User: The target is bacterial dihydrofolate reductase: MIGLVWAQASNGVIGRDGTLPWHLPEDLKHFRTLTAGTTVLMGRRTWESLPPRFRPLPGRRNLVLSRSQQEGVETFPDLRQALAVASGDVWVIGGAAVYQAALPFADRIVVTEIREAFEGDTRAPELRRPPDSVGDWQESSTGLHYRFLNWDGHSAEKAP

The starting minibinder is: MSFAELYAYLFSPERQKERKEFLKKVDDDNIFKAAKEYVKKYFNIDDEDKLDKIAYMMIMFYYLL

Reply: All structures and outcomes here are computed predictions, untested by experiment.

User: What does Y56H do to the binder?

Reply: The modelled interaction gets much weaker. In helix 4, Y56 lies against target H23, L24, P25 and L28 and hydrogen-bonds to the L24 backbone. With histidine, the binder has no reliable placement, perhaps because the smaller ring cannot span that patch.

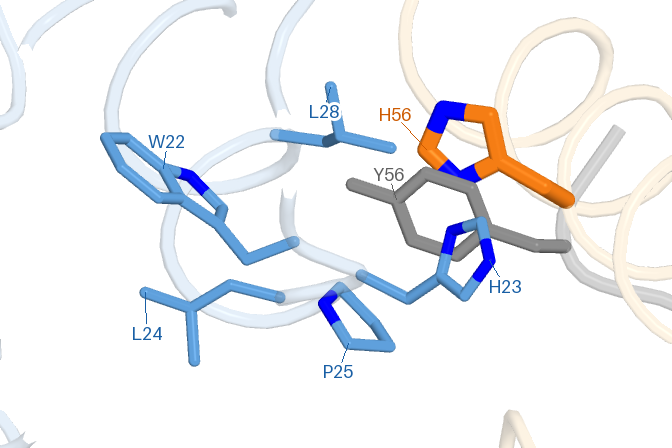
Y56H beside target W22, H23, L24, P25 and L28, with the old side chain gray, the new one orange and target residues blue. Here and below, any dashes link polar atoms that lie close in one sampled model; some don't hold up in repeat predictions, and the text doesn't count them.

User: What about F32I, in helix 3?

Reply: It weakens the modelled interaction. F32 rests on the target loop at S141 and T142, and isoleucine leaves the docking uncertain. A shorter, branched side chain may cover this loop less well than a flat ring.

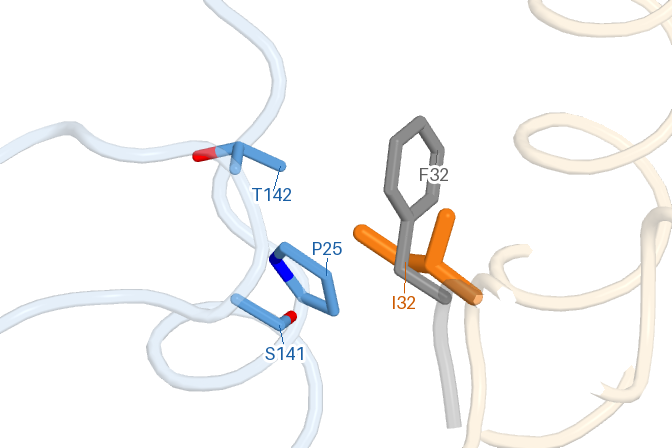
F32I with target P25, S141 and T142.

User: And M60F, in helix 4?

Reply: The modelled interaction is weaker. Binder M60 meets target L28 and F54, whereas the variant has no dependable fit. Both side chains are hydrophobic, so methionine's flexibility may be what matters.

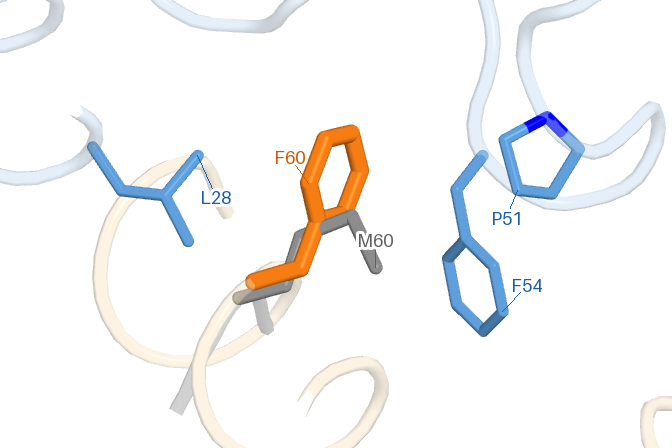
M60F near target L28, P51 and F54.

User: How does Q16E fare?

Reply: The modelled interaction gets stronger, and this variant becomes the parent sequence for the next step. Q16, in helix 2, only grazes target R53. Glutamate is similar in size but negatively charged, and its new salt bridge with R53 probably explains the gain.

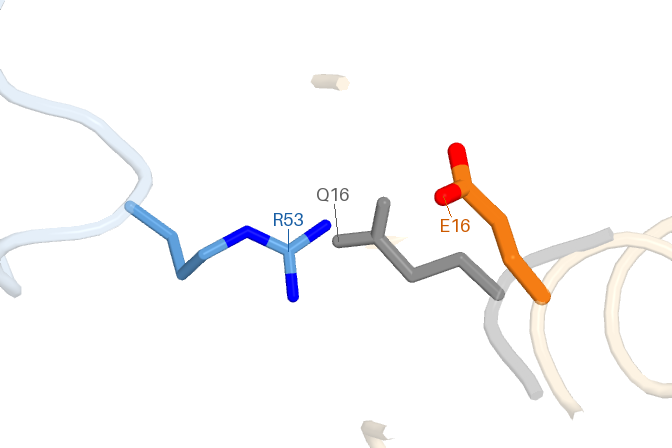
Q16E and target R53.

User: What happens with D52N?

Reply: This mutation weakens the modelled interaction. D52, in helix 4, makes only marginal contact with target H23, yet the variant cannot be placed with confidence. Losing the negative charge may matter, but so light a contact explains little.

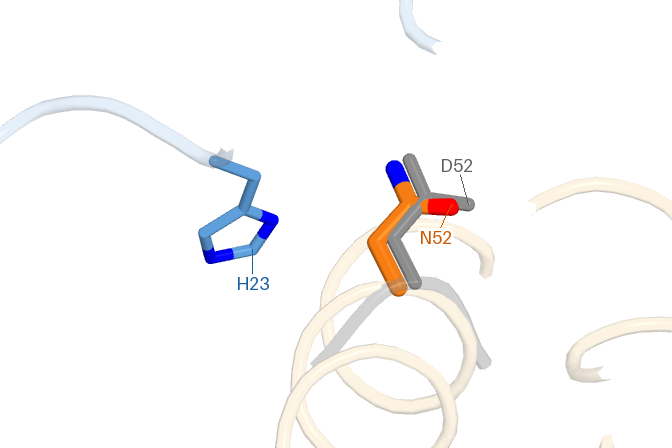
D52N next to target H23.

User: And D28T, in a binder loop?

Reply: The modelled interaction becomes far weaker. D28 sits against target K29 and forms a salt bridge with it. Neutral threonine cannot keep that pairing, a likely reason the docking becomes uncertain.

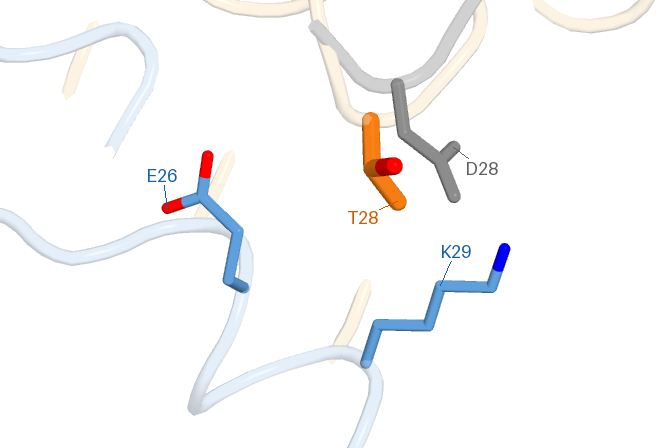
D28T laid onto the earlier design's pose, with target E26 and K29.

User: What does Y63K do?

Reply: It greatly weakens the modelled interaction, leaving no trustworthy arrangement. Y63, in helix 4, contacts target P25, L28, K29 and R32. Lysine removes the broad ring and would bring positive charge near K29 and R32, and both changes plausibly hurt.

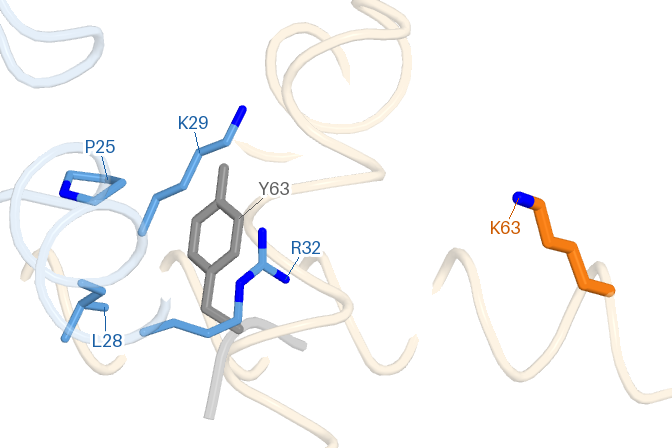
Y63K laid onto the earlier design's pose, with target P25, L28, K29 and R32.

User: How about its neighbour, with L64G?

Reply: A weaker modelled interaction results. Binder L64 nestles against target F31, R32 and F54, while its backbone hydrogen-bonds to target R60. Glycine has no side chain to fill that space and may fray the end of helix 4, which could explain the variant's unsettled placement.

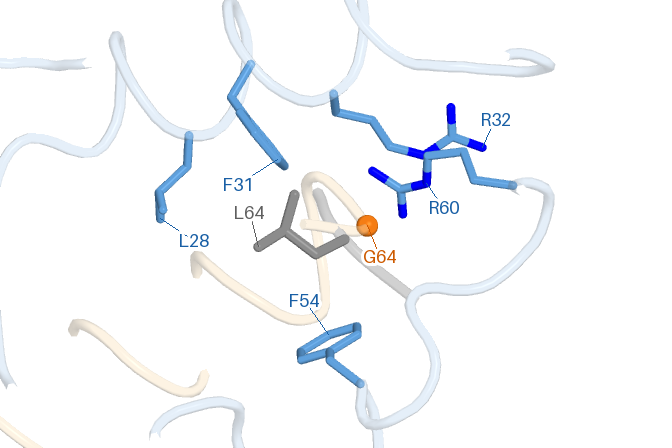
L64G among target L28, F31, R32, F54 and R60.

User: Back in the binder loop, what about D28P?

Reply: The modelled interaction is much weaker, with no reliable docking. Proline restricts the backbone and, like threonine, cannot form the salt bridge to target K29. The shared result points to the lost charge.

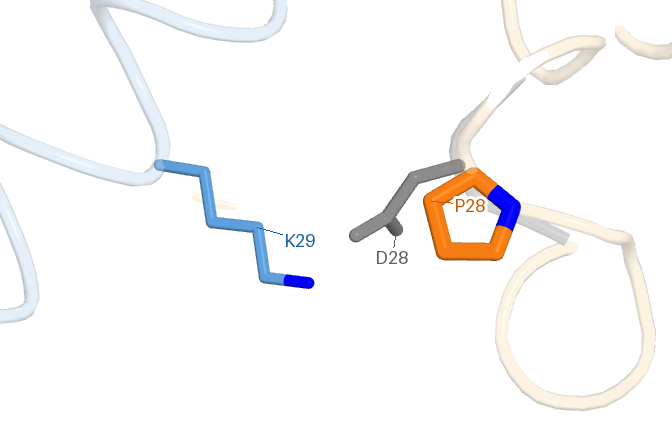
D28P beside target K29.

User: What comes of F32W?

Reply: It strengthens the modelled interaction and joins Q16E in the parent sequence. Tryptophan keeps the contacts with target S141 and T142 and also reaches H23 and P25. Elsewhere, binder F11 loses its backbone hydrogen bond to target R53, and binder I31 leaves target P25. Taken with F32I, this suggests that a broad aromatic surface suits the site.

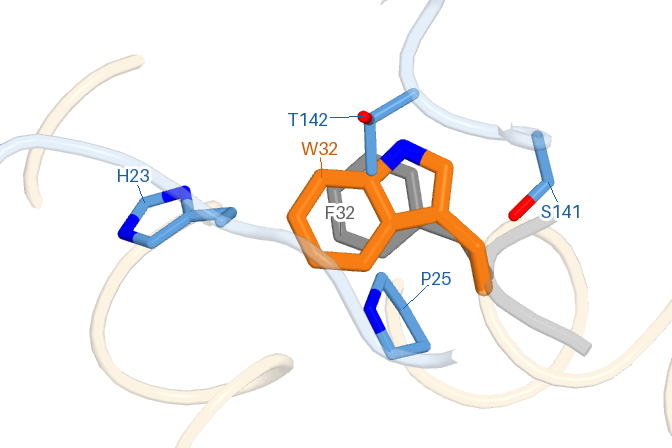
F32W with target H23, P25, S141 and T142.

User: And Y63R?

Reply: The modelled interaction weakens sharply. In the parent sequence, Y63 now lies against target L28, K29 and R32, but with arginine the binder's position is unclear. Despite its flat tip, arginine may be repelled by the positive charges there.

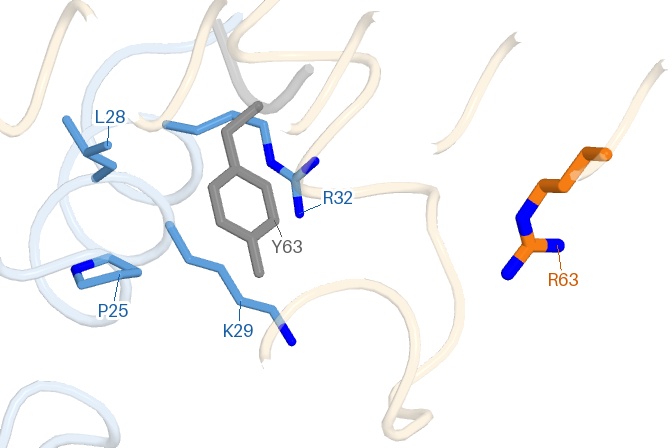
Y63R laid onto the earlier design's pose, with target P25, L28, K29 and R32.

User: What does I59R change?

Reply: It makes the modelled interaction far weaker. I59, in helix 4, rests against the nonpolar ring of target P25. The variant finds no convincing fit, probably because a long, charged side chain is costly to bury there.

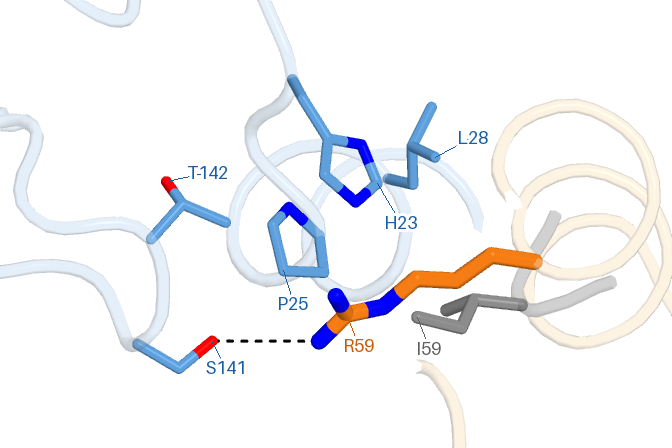
I59R near target H23, P25, L28, S141 and T142.

User: How does Y7P, in helix 1, turn out?

Reply: The modelled interaction gets weaker. Y7 only brushes target P51 and P52, and proline makes no lasting contact. Binder E16 also loses its salt bridge to target R53, and binder W32 its contact with target P25. Proline may distort the helix and shift how the binder sits.

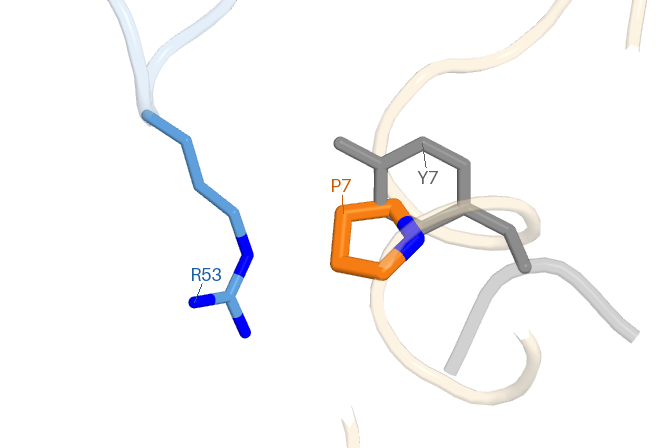
Y7P and target R53, with the old binder laid onto the new pose.

User: What about Y63N?

Reply: The modelled interaction is again much weaker, and the placement is doubtful. Small, polar asparagine is unlikely to cover target L28, K29 and R32 as tyrosine does. Because it is neutral, repulsion cannot explain all the mutations at this position, and loss of the ring is the likelier common cause.

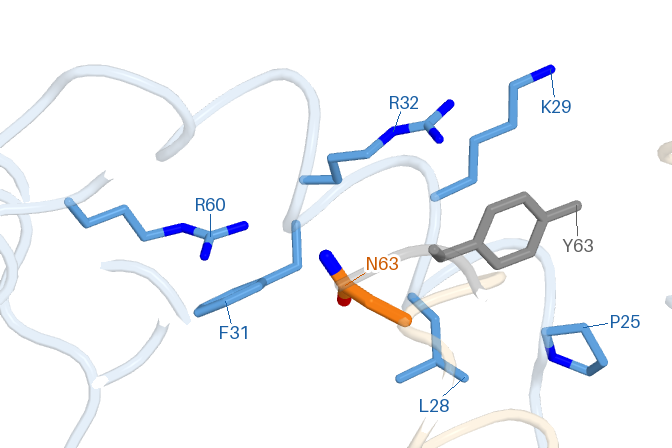
Y63N laid onto the earlier design's pose, with target P25, L28, K29, F31, R32 and R60.

User: And F11Y, in helix 1?

Reply: This step strengthens the modelled interaction, so F11Y enters the parent sequence. F11 only skims target R53, and Y11 has no consistent target contact. Instead, binder F3 gains contacts with target P51 and F54, and binder Y7 with target R53. Meanwhile, binder E16 loses its salt bridge to R53, binder F61 leaves R53, and binder L64 leaves target R32. The benefit seems indirect, perhaps from helix 1 settling differently, but the contacts do not show how an added hydroxyl causes that.

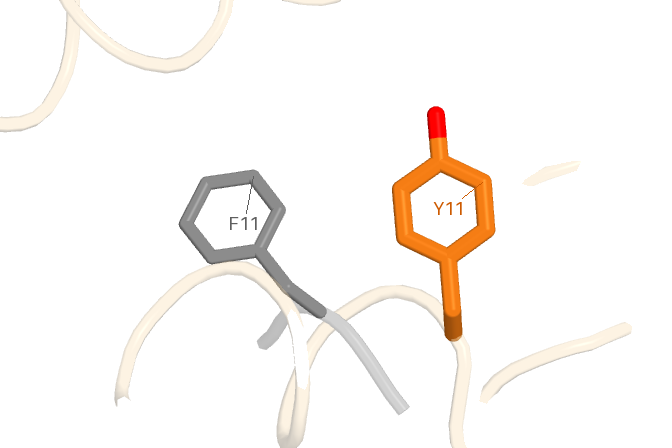
F11Y with the old binder laid onto the new pose and no target residue close enough to draw.

User: What happens with I59Q?

Reply: The modelled interaction becomes much weaker, with no dependable docking. Glutamine is uncharged but, like arginine, puts a polar group where isoleucine meets target P25. Together they suggest that this position needs a hydrophobic side chain.

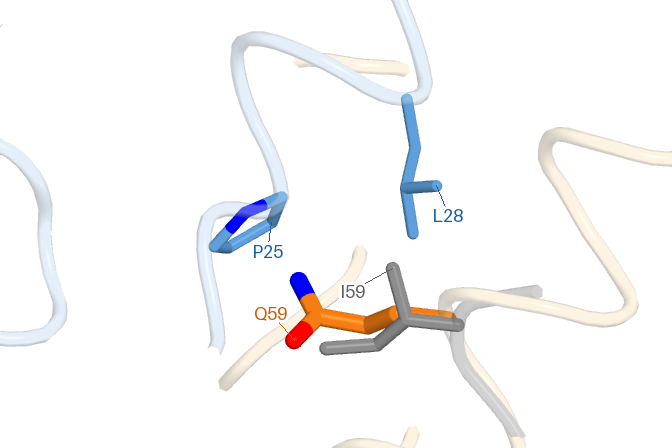
I59Q beside target P25 and L28.

User: Which design is best overall?

Reply: The one carrying Q16E, F32W and F11Y: MSFAELYAYLYSPEREKERKEFLKKVDDDNIWKAAKEYVKKYFNIDDEDKLDKIAYMMIMFYYLL

Its modelled interaction is far stronger than the starting design's, and its interface is predicted with confidence.

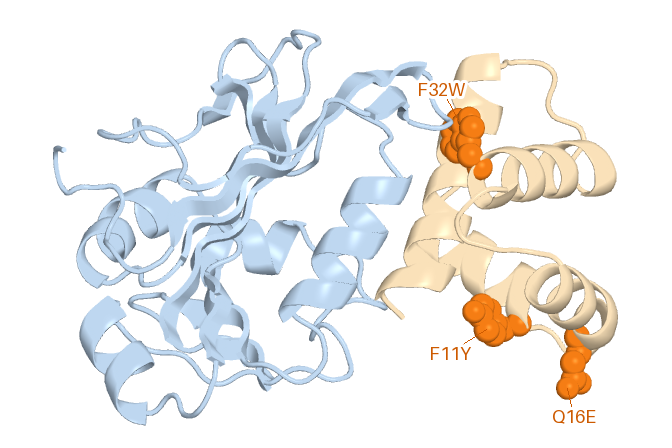
The final complex, with the target pale blue, the binder pale orange and side chains that differ from the start as orange spheres.

User: What does this target want from a binder?

Reply: The predictions favor an aromatic and hydrophobic face on binder helix 4. Y56 covers target H23, L24, P25 and L28 and adds a hydrogen bond, nonpolar I59 meets target P25, and flexible M60 fits against target L28 and F54. Binder Y63 spreads across target L28, K29 and R32, while binder L64 supplies bulk at target F31 and F54.

Beyond that helix, they favor tryptophan at binder position 32, linking target H23 and P25 with S141 and T142, and a negative charge at binder position 28, facing target K29. Binder F3, Y7, F61 and L65 cover the target loop around P51, R53 and F54, with binder Y11 apparently helping indirectly. Binder E16 helps when introduced, but its salt bridge is absent from the final model, so its continued value is uncertain.

The predictions argue against shrinking or removing the rings at binder positions 32, 56 and 63, making 59 polar, or neutralizing D28 or D52. They also disfavor phenylalanine at 60, glycine at 64 and proline at 7.